User: The target is a serine/threonine protein kinase from Coriobacteriales, possibly one domain of it. Both chains are numbered sequentially.

Target: MPSTSIVKLSVPAEARFARAVRMTASNLAVCCDMSVDDVEDVRMAAEEGFVYACATRPATCDIVFGLAPDGMTADFSLGDEDPDEATDPSGEPQPIDLVEVLLGAVCDDFSISEDGRTLHLSKRMDVKNA

Starting nanobody: QVQLVESGGGLVQAGGSLRLSCAASGRVDDIYEMGWFRQAPGKEREIVGAINWDSGFTYYADSVRGRVTISRDYAQNTVYLQMNSLKPEDTAVYYCAASEHSLFGLARRGSDSYYWGQGTQVTVSS

This is the structural model for those sequences.
Amino acid sequence: MPSTSIVKLSVPAEARFARAVRMTASNLAVCCDMSVDDVEDVRMAAEEGFVYACATRPATCDIVFGLAPDGMTADFSLGDEDPDEATDPSGEPQPIDLVEVLLGAVCDDFSISEDGRTLHLSKRMDVKNA
Amino acid sequence: QVQLVESGGGLVQAGGSLRLSCAASGRVDDIYEMGWFRQAPGKEREIVGAINWDSGFTYYADSVRGRVTISRDYAQNTVYLQMNSLKPEDTAVYYCAASEHSLFGLARRGSDSYYWGQGTQVTVSS
Repeated sequence: MPSTSIVKLSVPAEARFARAVRMTASNLAVCCDMSVDDVEDVRMAAEEGFVYACATRPATCDIVFGLAPDGMTADFSLGDEDPDEATDPSGEPQPIDLVEVLLGAVCDDFSISEDGRTLHLSKRMDVKNA
Repeated sequence: QVQLVESGGGLVQAGGSLRLSCAASGRVDDIYEMGWFRQAPGKEREIVGAINWDSGFTYYADSVRGRVTISRDYAQNTVYLQMNSLKPEDTAVYYCAASEHSLFGLARRGSDSYYWGQGTQVTVSS
């Protein structure tokens, strides 16, 4: 049975750590032999997942990457705040639905757990016949 | 540390088209996304759309869906906004933005993470 490898990353929930998050995710996607396009999708998904998680204001963002022969997953710990209310009230135009649009475009699936504490992203790996 | 210079604004008749350009210079090698915002008189600044710098993936605000296209010239560090079927409601100052992070996600980004151009006026007459 193919096994899932687990990689955990914990960073402060602050924007300056977003590069570390997305670069870790993209490097893991390379380890899974994902295509260039899929690696770029994973990198974008990780950025937007981290952005979403930070909007819920956790003290730290704990991220669990799952690496399997058929794809990758990422689970982001969430805080207690409503991300819509975390939007800058000074008029910075960042409605949360743009994040959902992007995640829908680059992920095969995304969801929030029933208890509201985890954002789950998944990306299937392209299967090669060669 | 990143300078953004917009060009291409001006007066255009309703139904017309206009193409804006934004050239980035300075420390550009860490740019993750570039994009466009606009601010009409008496209104808050709103997103128009963005492009992921390395992948070329684009996304747009619903208010402009189907009428605008963002593209880039990767070698020239330049992003474009093509606007078609312009309406008087599109009258605004258009701002180029660049960031080392997603432009459109998180309110908690530090202000130092965003670079803004000076803006270029677009006026759509009836």

Every structure and effect here is a computed prediction, with no binding measurements behind it.

What do p.Asp54Lys and p.Phe57Ile do in the nanobody's CDR2?

Model: They are predicted to weaken binding greatly. Asp54 forms a salt bridge with target Arg43, and Phe57 rests against target Met44, Leu102 and Ala105. Lysine may repel that arginine, and isoleucine offers less surface, but the candidate has no reliable placement to check this against. The starting design remains the template, the best so far.

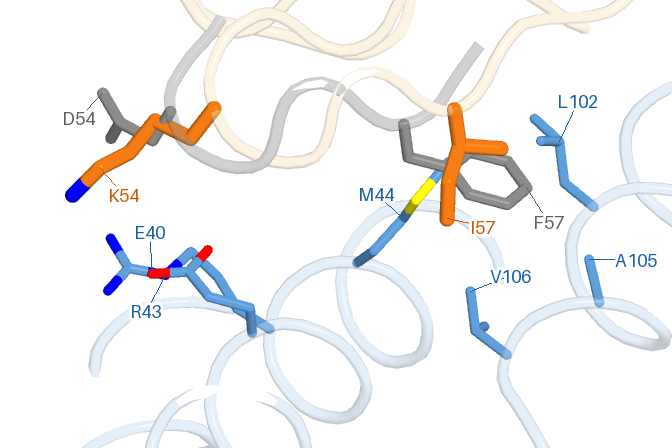
Changes p.Asp54Lys and p.Phe57Ile near target Arg43, Met44 and Leu102, with old side chains gray, new ones orange and target residues blue. The close-ups each come from a single predicted structure, whose polar contacts are dashed; the text counts only contacts that most of the models share.

User: What about p.Asp54Glu and p.Phe57Ser, with p.Ser102Ile and p.Leu103Val in CDR3?

Model: Computed binding goes down sharply. Binder Ser102 hydrogen-bonds to target Glu48 and, through its backbone, Glu47, while Leu103 has no consistent partner. Isoleucine lacks the hydroxyl and serine at 57 lacks the ring, so either could matter, but the new arrangement is too uncertain to say.

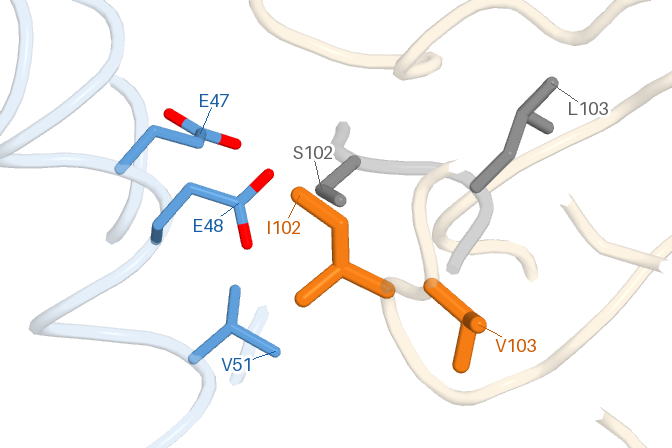
Changes p.Ser102Ile and p.Leu103Val beside target Glu47, Glu48 and Val51.

User: And p.Asp54Tyr with p.Arg108Glu?

Model: The calculation strongly disfavors them and finds no dependable complex. Tyrosine replaces the binder's bridge to target Arg43 with a bulky ring. Binder Arg108 only grazes target Ala55, so its contacts say little about the charge reversal.

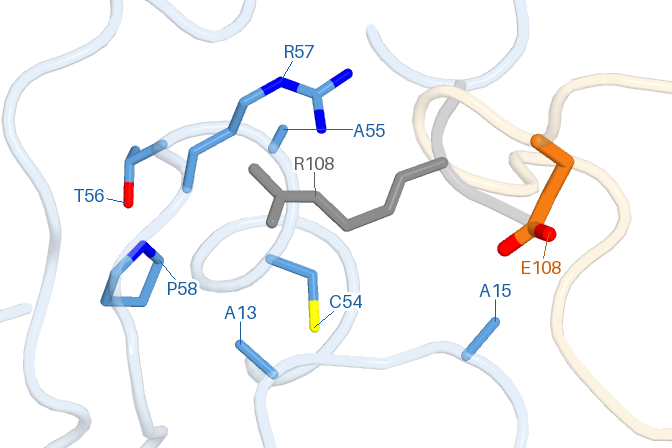
Change p.Arg108Glu near target Cys54, Ala55 and Arg57.

User: How do p.Tyr59Phe and p.Leu106His fare?

Model: Predicted binding is essentially unchanged, and the template stays. Binder Phe59 meets target Leu102 just as tyrosine does, suggesting the hydroxyl is dispensable. Binder Leu106 lies against target Val51, whereas histidine merely brushes target Thr87, with no evident net cost.

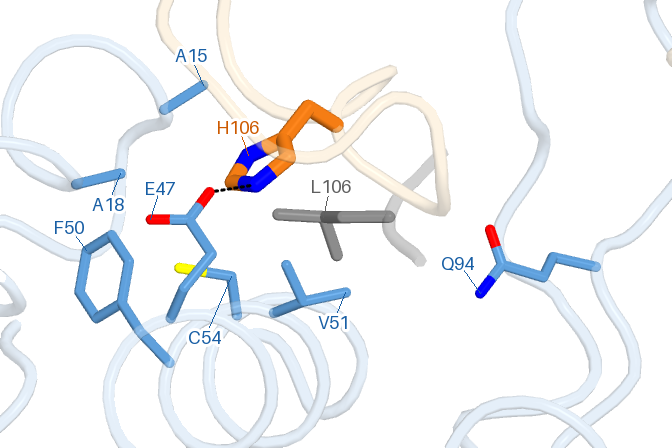
Change p.Leu106His near target Phe50, Val51 and Cys54.

User: What happens with p.Asp54Asn, p.His101Asn and p.Leu106Phe?

Model: The predicted effect is about neutral, so none is kept. Binder Asn54 gives up the bridge to target Arg43, which therefore seems nonessential. Asn101 trades histidine's hydrogen bond to the target Ala15 backbone for one to Arg22. Binder Phe106 spreads from target Val51 across Ala15, Ala18, Phe50 and Cys54, a nonpolar patch suited to a ring. Gains and losses may cancel.

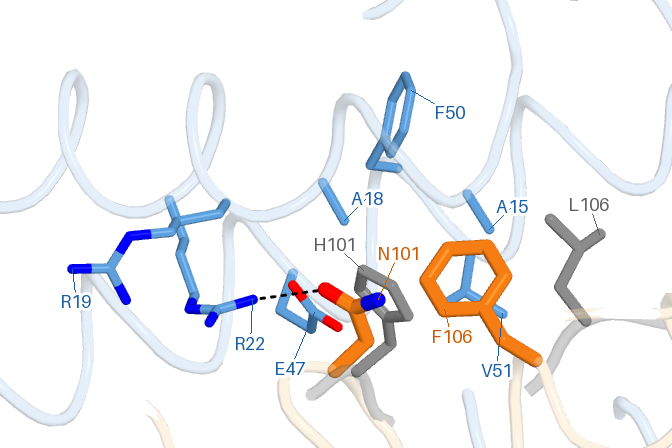
Changes p.Leu106Phe and p.His101Asn among target Ala15, Ala18, Arg22 and Phe50.

User: What about p.Glu33Arg in CDR1 with p.Arg108Trp?

Model: Computed binding drops steeply, leaving no trustworthy placement. Binder Glu33 sits near the like-charged target Glu48, so arginine looks sensible, and Arg108 has little contact to lose. The old contacts don't explain this, though both replacements are bulky.

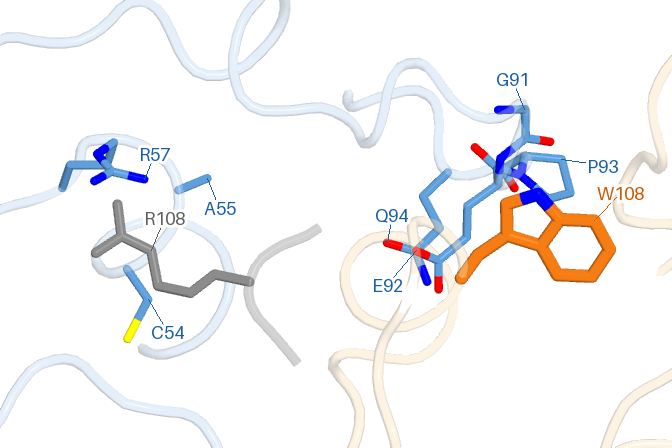
Change p.Arg108Trp, overlaid on the template's pose, near target Cys54, Ala55 and Gln94.

User: And p.Ala107Val with p.Arg108Tyr?

Model: These are predicted to strengthen binding, and the candidate becomes the template. Both original residues hardly reach the target. Now the binder shifts: Val107 meets target Cys54, while Tyr108 covers target Ala15, Ala18, Glu47 and Val51 and hydrogen-bonds to Glu47. Binder Leu106 also reaches target Gln94. A ring tipped with a hydroxyl plausibly suits a nonpolar patch with an acidic edge, though the credit may be shared.

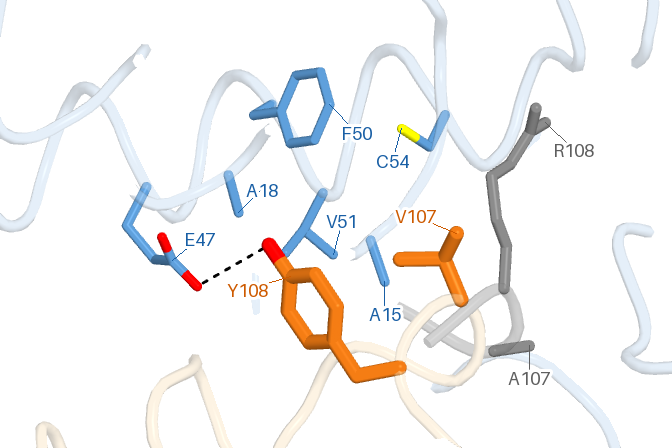
Changes p.Ala107Val and p.Arg108Tyr by target Ala15, Glu47, Val51 and Cys54, with the old binder overlaid on the new pose.

User: What do p.Ser102Tyr and p.Phe104Tyr do?

Model: Their predicted effect is strongly negative, and the binder's position becomes uncertain. Binder Ser102 fits closely against target Glu47 and Glu48, where a ring may be too large. Phe104 lies on target Leu98 and Val99, an oily surface that may not welcome a hydroxyl.

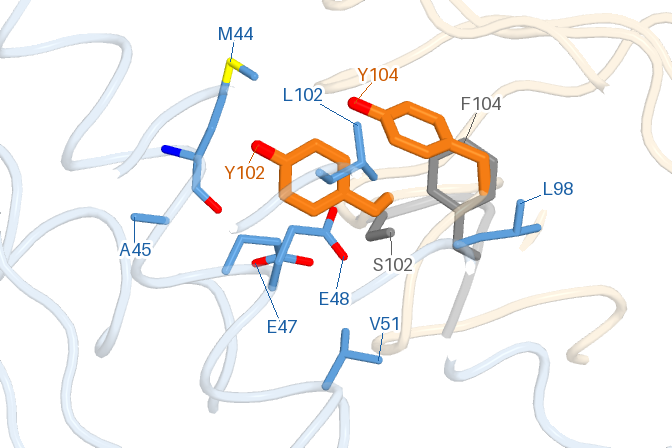
Changes p.Ser102Tyr and p.Phe104Tyr, overlaid on the template's pose, near target Glu47, Glu48 and Leu98.

User: How about p.Tyr32Asp with p.Asn52Tyr?

Model: The pair is heavily disfavored by the calculation, with no credible complex. Binder Tyr32 leans on target Arg22 and Glu47, and Asn52 on target Met44. Aspartate removes a broad ring and could put negative charge beside Glu47, but this candidate alone cannot separate the changes.

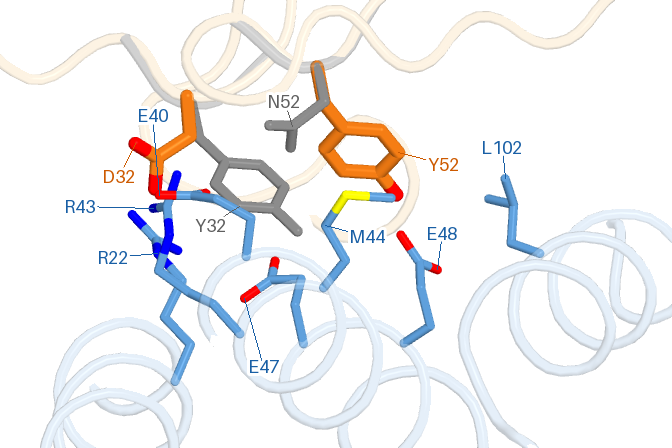
Changes p.Tyr32Asp and p.Asn52Tyr, overlaid on the template's pose, near target Arg22, Met44 and Glu47.

User: And p.Asp30Leu, p.Tyr32Gln and p.Ser102Gly together?

Model: Computed binding falls a long way. The binder gives up Asp30's charge pairing with target Arg19, Tyr32's ring and Ser102's hydroxyl. Removing several anchors at once may be why it no longer settles convincingly.

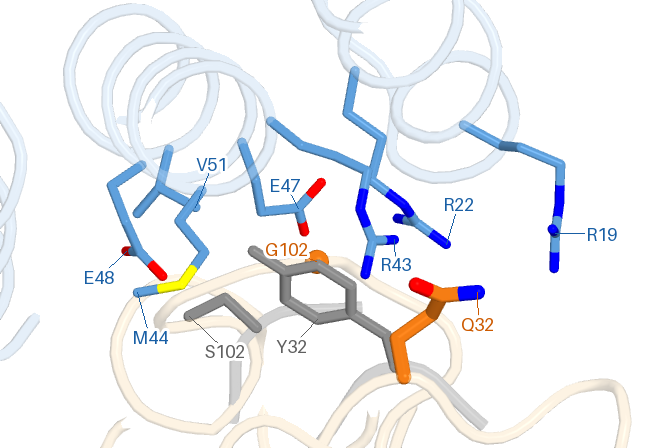
Changes p.Tyr32Gln and p.Ser102Gly, overlaid on the template's pose, near target Arg22, Glu47 and Glu48.

User: What about p.Tyr32Phe, p.Ser55Ile, p.Gly105Tyr and p.Arg109Thr?

Model: They are predicted to weaken binding severely, and the geometry is unresolved. In the template, binder Ser55 touches target Glu40 and Met44, Gly105 skims target Val51 and Gln94, and Arg109 bridges to target Glu92. Phe32 retains a ring, so crowding at 55 or 105 is plausible, but no change is isolated.

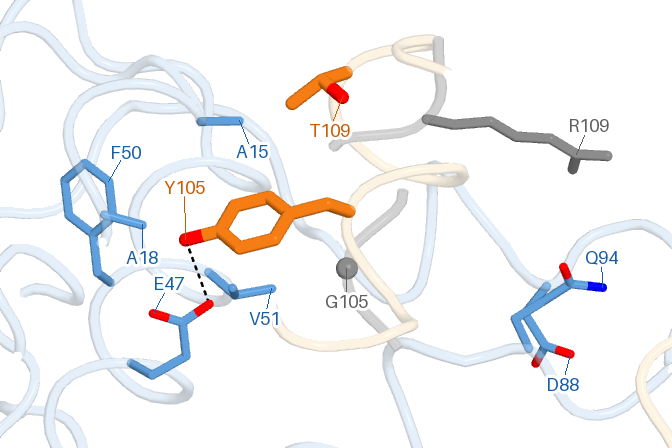
Changes p.Gly105Tyr and p.Arg109Thr near target Ala15, Val51 and Gln94.

User: What comes of p.Asp54Ser, p.Phe57Arg and p.Arg109Phe?

Model: Computed binding goes up, making this the template. Binder Asp54 pairs with target Arg43 but also sits near the acidic Glu40; neutral serine hydrogen-bonds to both. Binder Arg57 keeps the contact with target Met44, exchanges Leu102 and Ala105 for Val106, and adds a salt bridge to Asp41. Binder Phe109 leaves target Glu92 for Ala15, Phe50, Val51 and Cys54. The pose shifts, with Tyr108 reaching target Ala55 and the Pro83 backbone, and Leu106 leaving target Gln94. Better charge matching and nonpolar burial may both contribute.

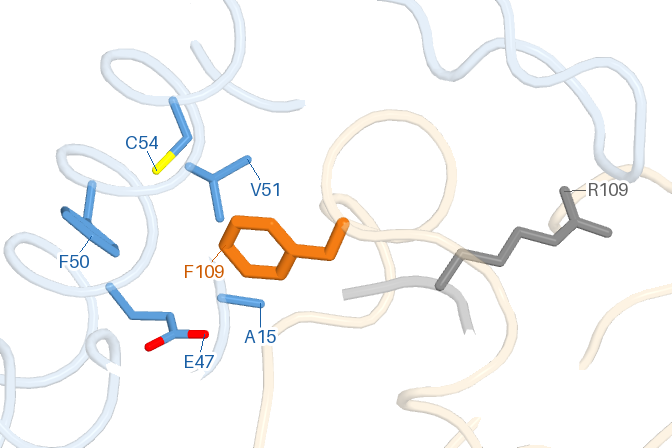
Change p.Arg109Phe by target Ala15, Phe50, Val51 and Cys54, with the old binder overlaid on the new pose.

User: And p.Asn52Tyr, p.Glu100Asp, p.Phe104Leu and p.Val107Phe?

Model: The calculation favors this set, which becomes the template. Binder Tyr52 stays on target Met44 and adds a hydrogen bond to Glu48, suggesting that Asp32 was the likelier problem in the earlier pairing. The shorter Asp100 moves its salt bridge from target Arg19 to Arg22, retaining its backbone bond there. Leu104 sits on target Leu98 and Val99, where phenylalanine meets Leu98 and Leu102. Phe107 finds target Pro95, a more hydrophobic partner than valine's Thr87 and Asp88. Some contacts go, including binder Ser54's bond to target Glu40, and no single change can claim the gain.

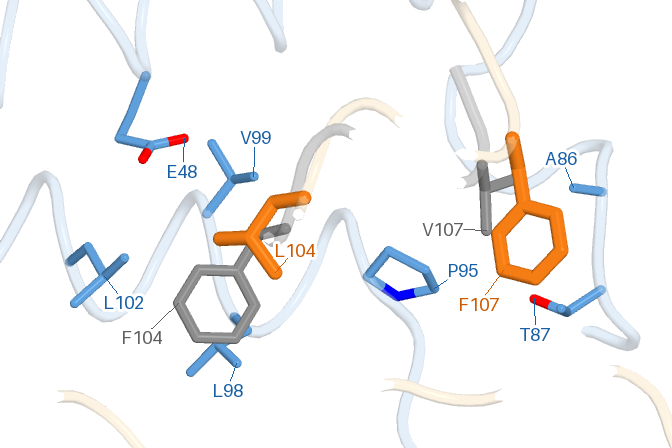
Changes p.Phe104Leu and p.Val107Phe near target Pro95, Leu98 and Val99.

User: What about p.Ser102His with p.Leu104His?

Model: The predicted effect is large and negative. Yet binder His102 preserves serine's bonds to target Glu47 and Glu48, and His104 keeps target Leu98 and Val99 while also bonding to Glu48. Elsewhere, binder Tyr52 loses its Glu48 bond and Tyr59 leaves target Leu98. The contacts explain this only partly; burying polar rings may cost more than their bonds return.

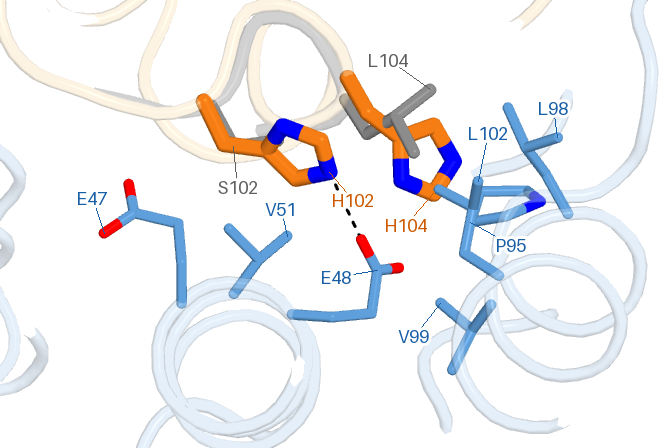
Changes p.Ser102His and p.Leu104His near target Glu47, Glu48 and Leu98.

User: How do p.Leu104Trp and p.Tyr108Ser fare?

Model: Computed binding goes down markedly. Binder Trp104 keeps leucine's partners, adds target Val51, Tyr52 and Pro95, and hydrogen-bonds to Glu48. Ser108 retains target Ala55 and a backbone bond to target Arg57 but loses Val51, while binder Phe109 slips off target Phe50. Tryptophan may crowd the site, or the missing tyrosine may leave its neighbor unsupported.

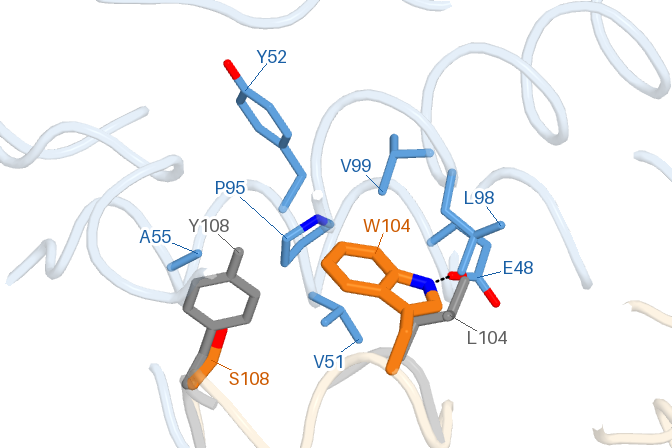
Changes p.Leu104Trp and p.Tyr108Ser near target Glu48, Val51, Ala55 and Leu98.

User: And p.Tyr32Thr with p.Asp100Gly?

Model: They are strongly disfavored by the calculation. Binder Thr32 scarcely reaches target Arg22 and loses Glu47. Gly100 keeps the backbone bond to Arg22 but loses the salt bridge and the contact with Arg19. Binder Asp30's bridge to Arg19 also disappears, so leaving both arginines unpaired probably contributes.

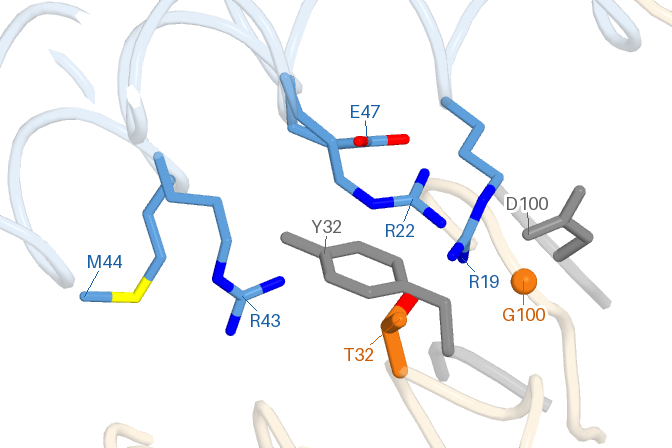
Changes p.Tyr32Thr and p.Asp100Gly near target Arg19, Arg22 and Glu47.

User: Which design comes out best, and what does this target want?

Model: The current template is best, with a confidently modelled interface and much stronger predicted binding than the start. It carries p.Asn52Tyr, p.Asp54Ser, p.Phe57Arg, p.Glu100Asp, p.Phe104Leu, p.Ala107Phe, p.Arg108Tyr and p.Arg109Phe.

Final nanobody: QVQLVESGGGLVQAGGSLRLSCAASGRVDDIYEMGWFRQAPGKEREIVGAIYWSSGRTYYADSVRGRVTISRDYAQNTVYLQMNSLKPEDTAVYYCAASDHSLLGLFYFGSDSYYWGQGTQVTVSS

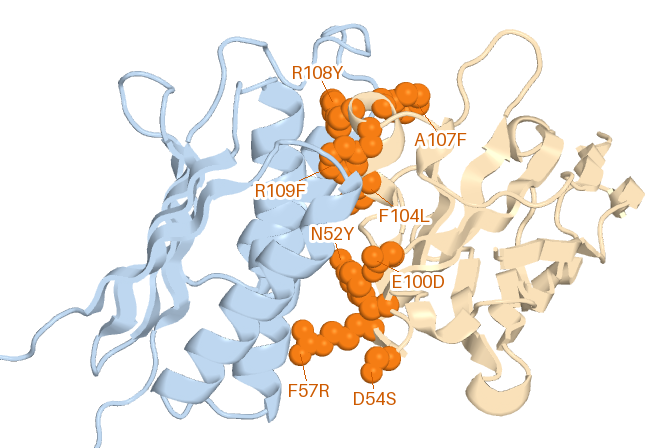
The whole final complex, with the target pale blue, the binder pale orange and side chains that differ from the start as orange spheres.

Because changes come in groups, these preferences are inferences. Along the target's charged helices, the predictions favor acids at binder positions 30 and 100 facing Arg19 and Arg22, with Tyr32 against Arg22 and Glu47. They favor a small serine at binder 102 by target Glu47 and Glu48, tyrosine at 52 between target Met44 and Glu48, and arginine at 57 reaching target Asp41. A small neutral residue suits binder 54.

On the nonpolar surface, they favor binder Leu104 against target Leu98 and Val99, a ring at 59 against target Leu102, and Phe107 against target Pro95. Binder Tyr108 and Phe109 cover the patch formed by target Ala15, Phe50, Val51, Cys54 and Ala55.

The calculation argues against replacing binder Tyr32 or Ser102, removing the acids at 30 and 100, or shrinking Tyr108. Long or bulky residues at 54, and tyrosine, histidine or tryptophan at 104, also appear only in disfavored candidates, even where they add contacts.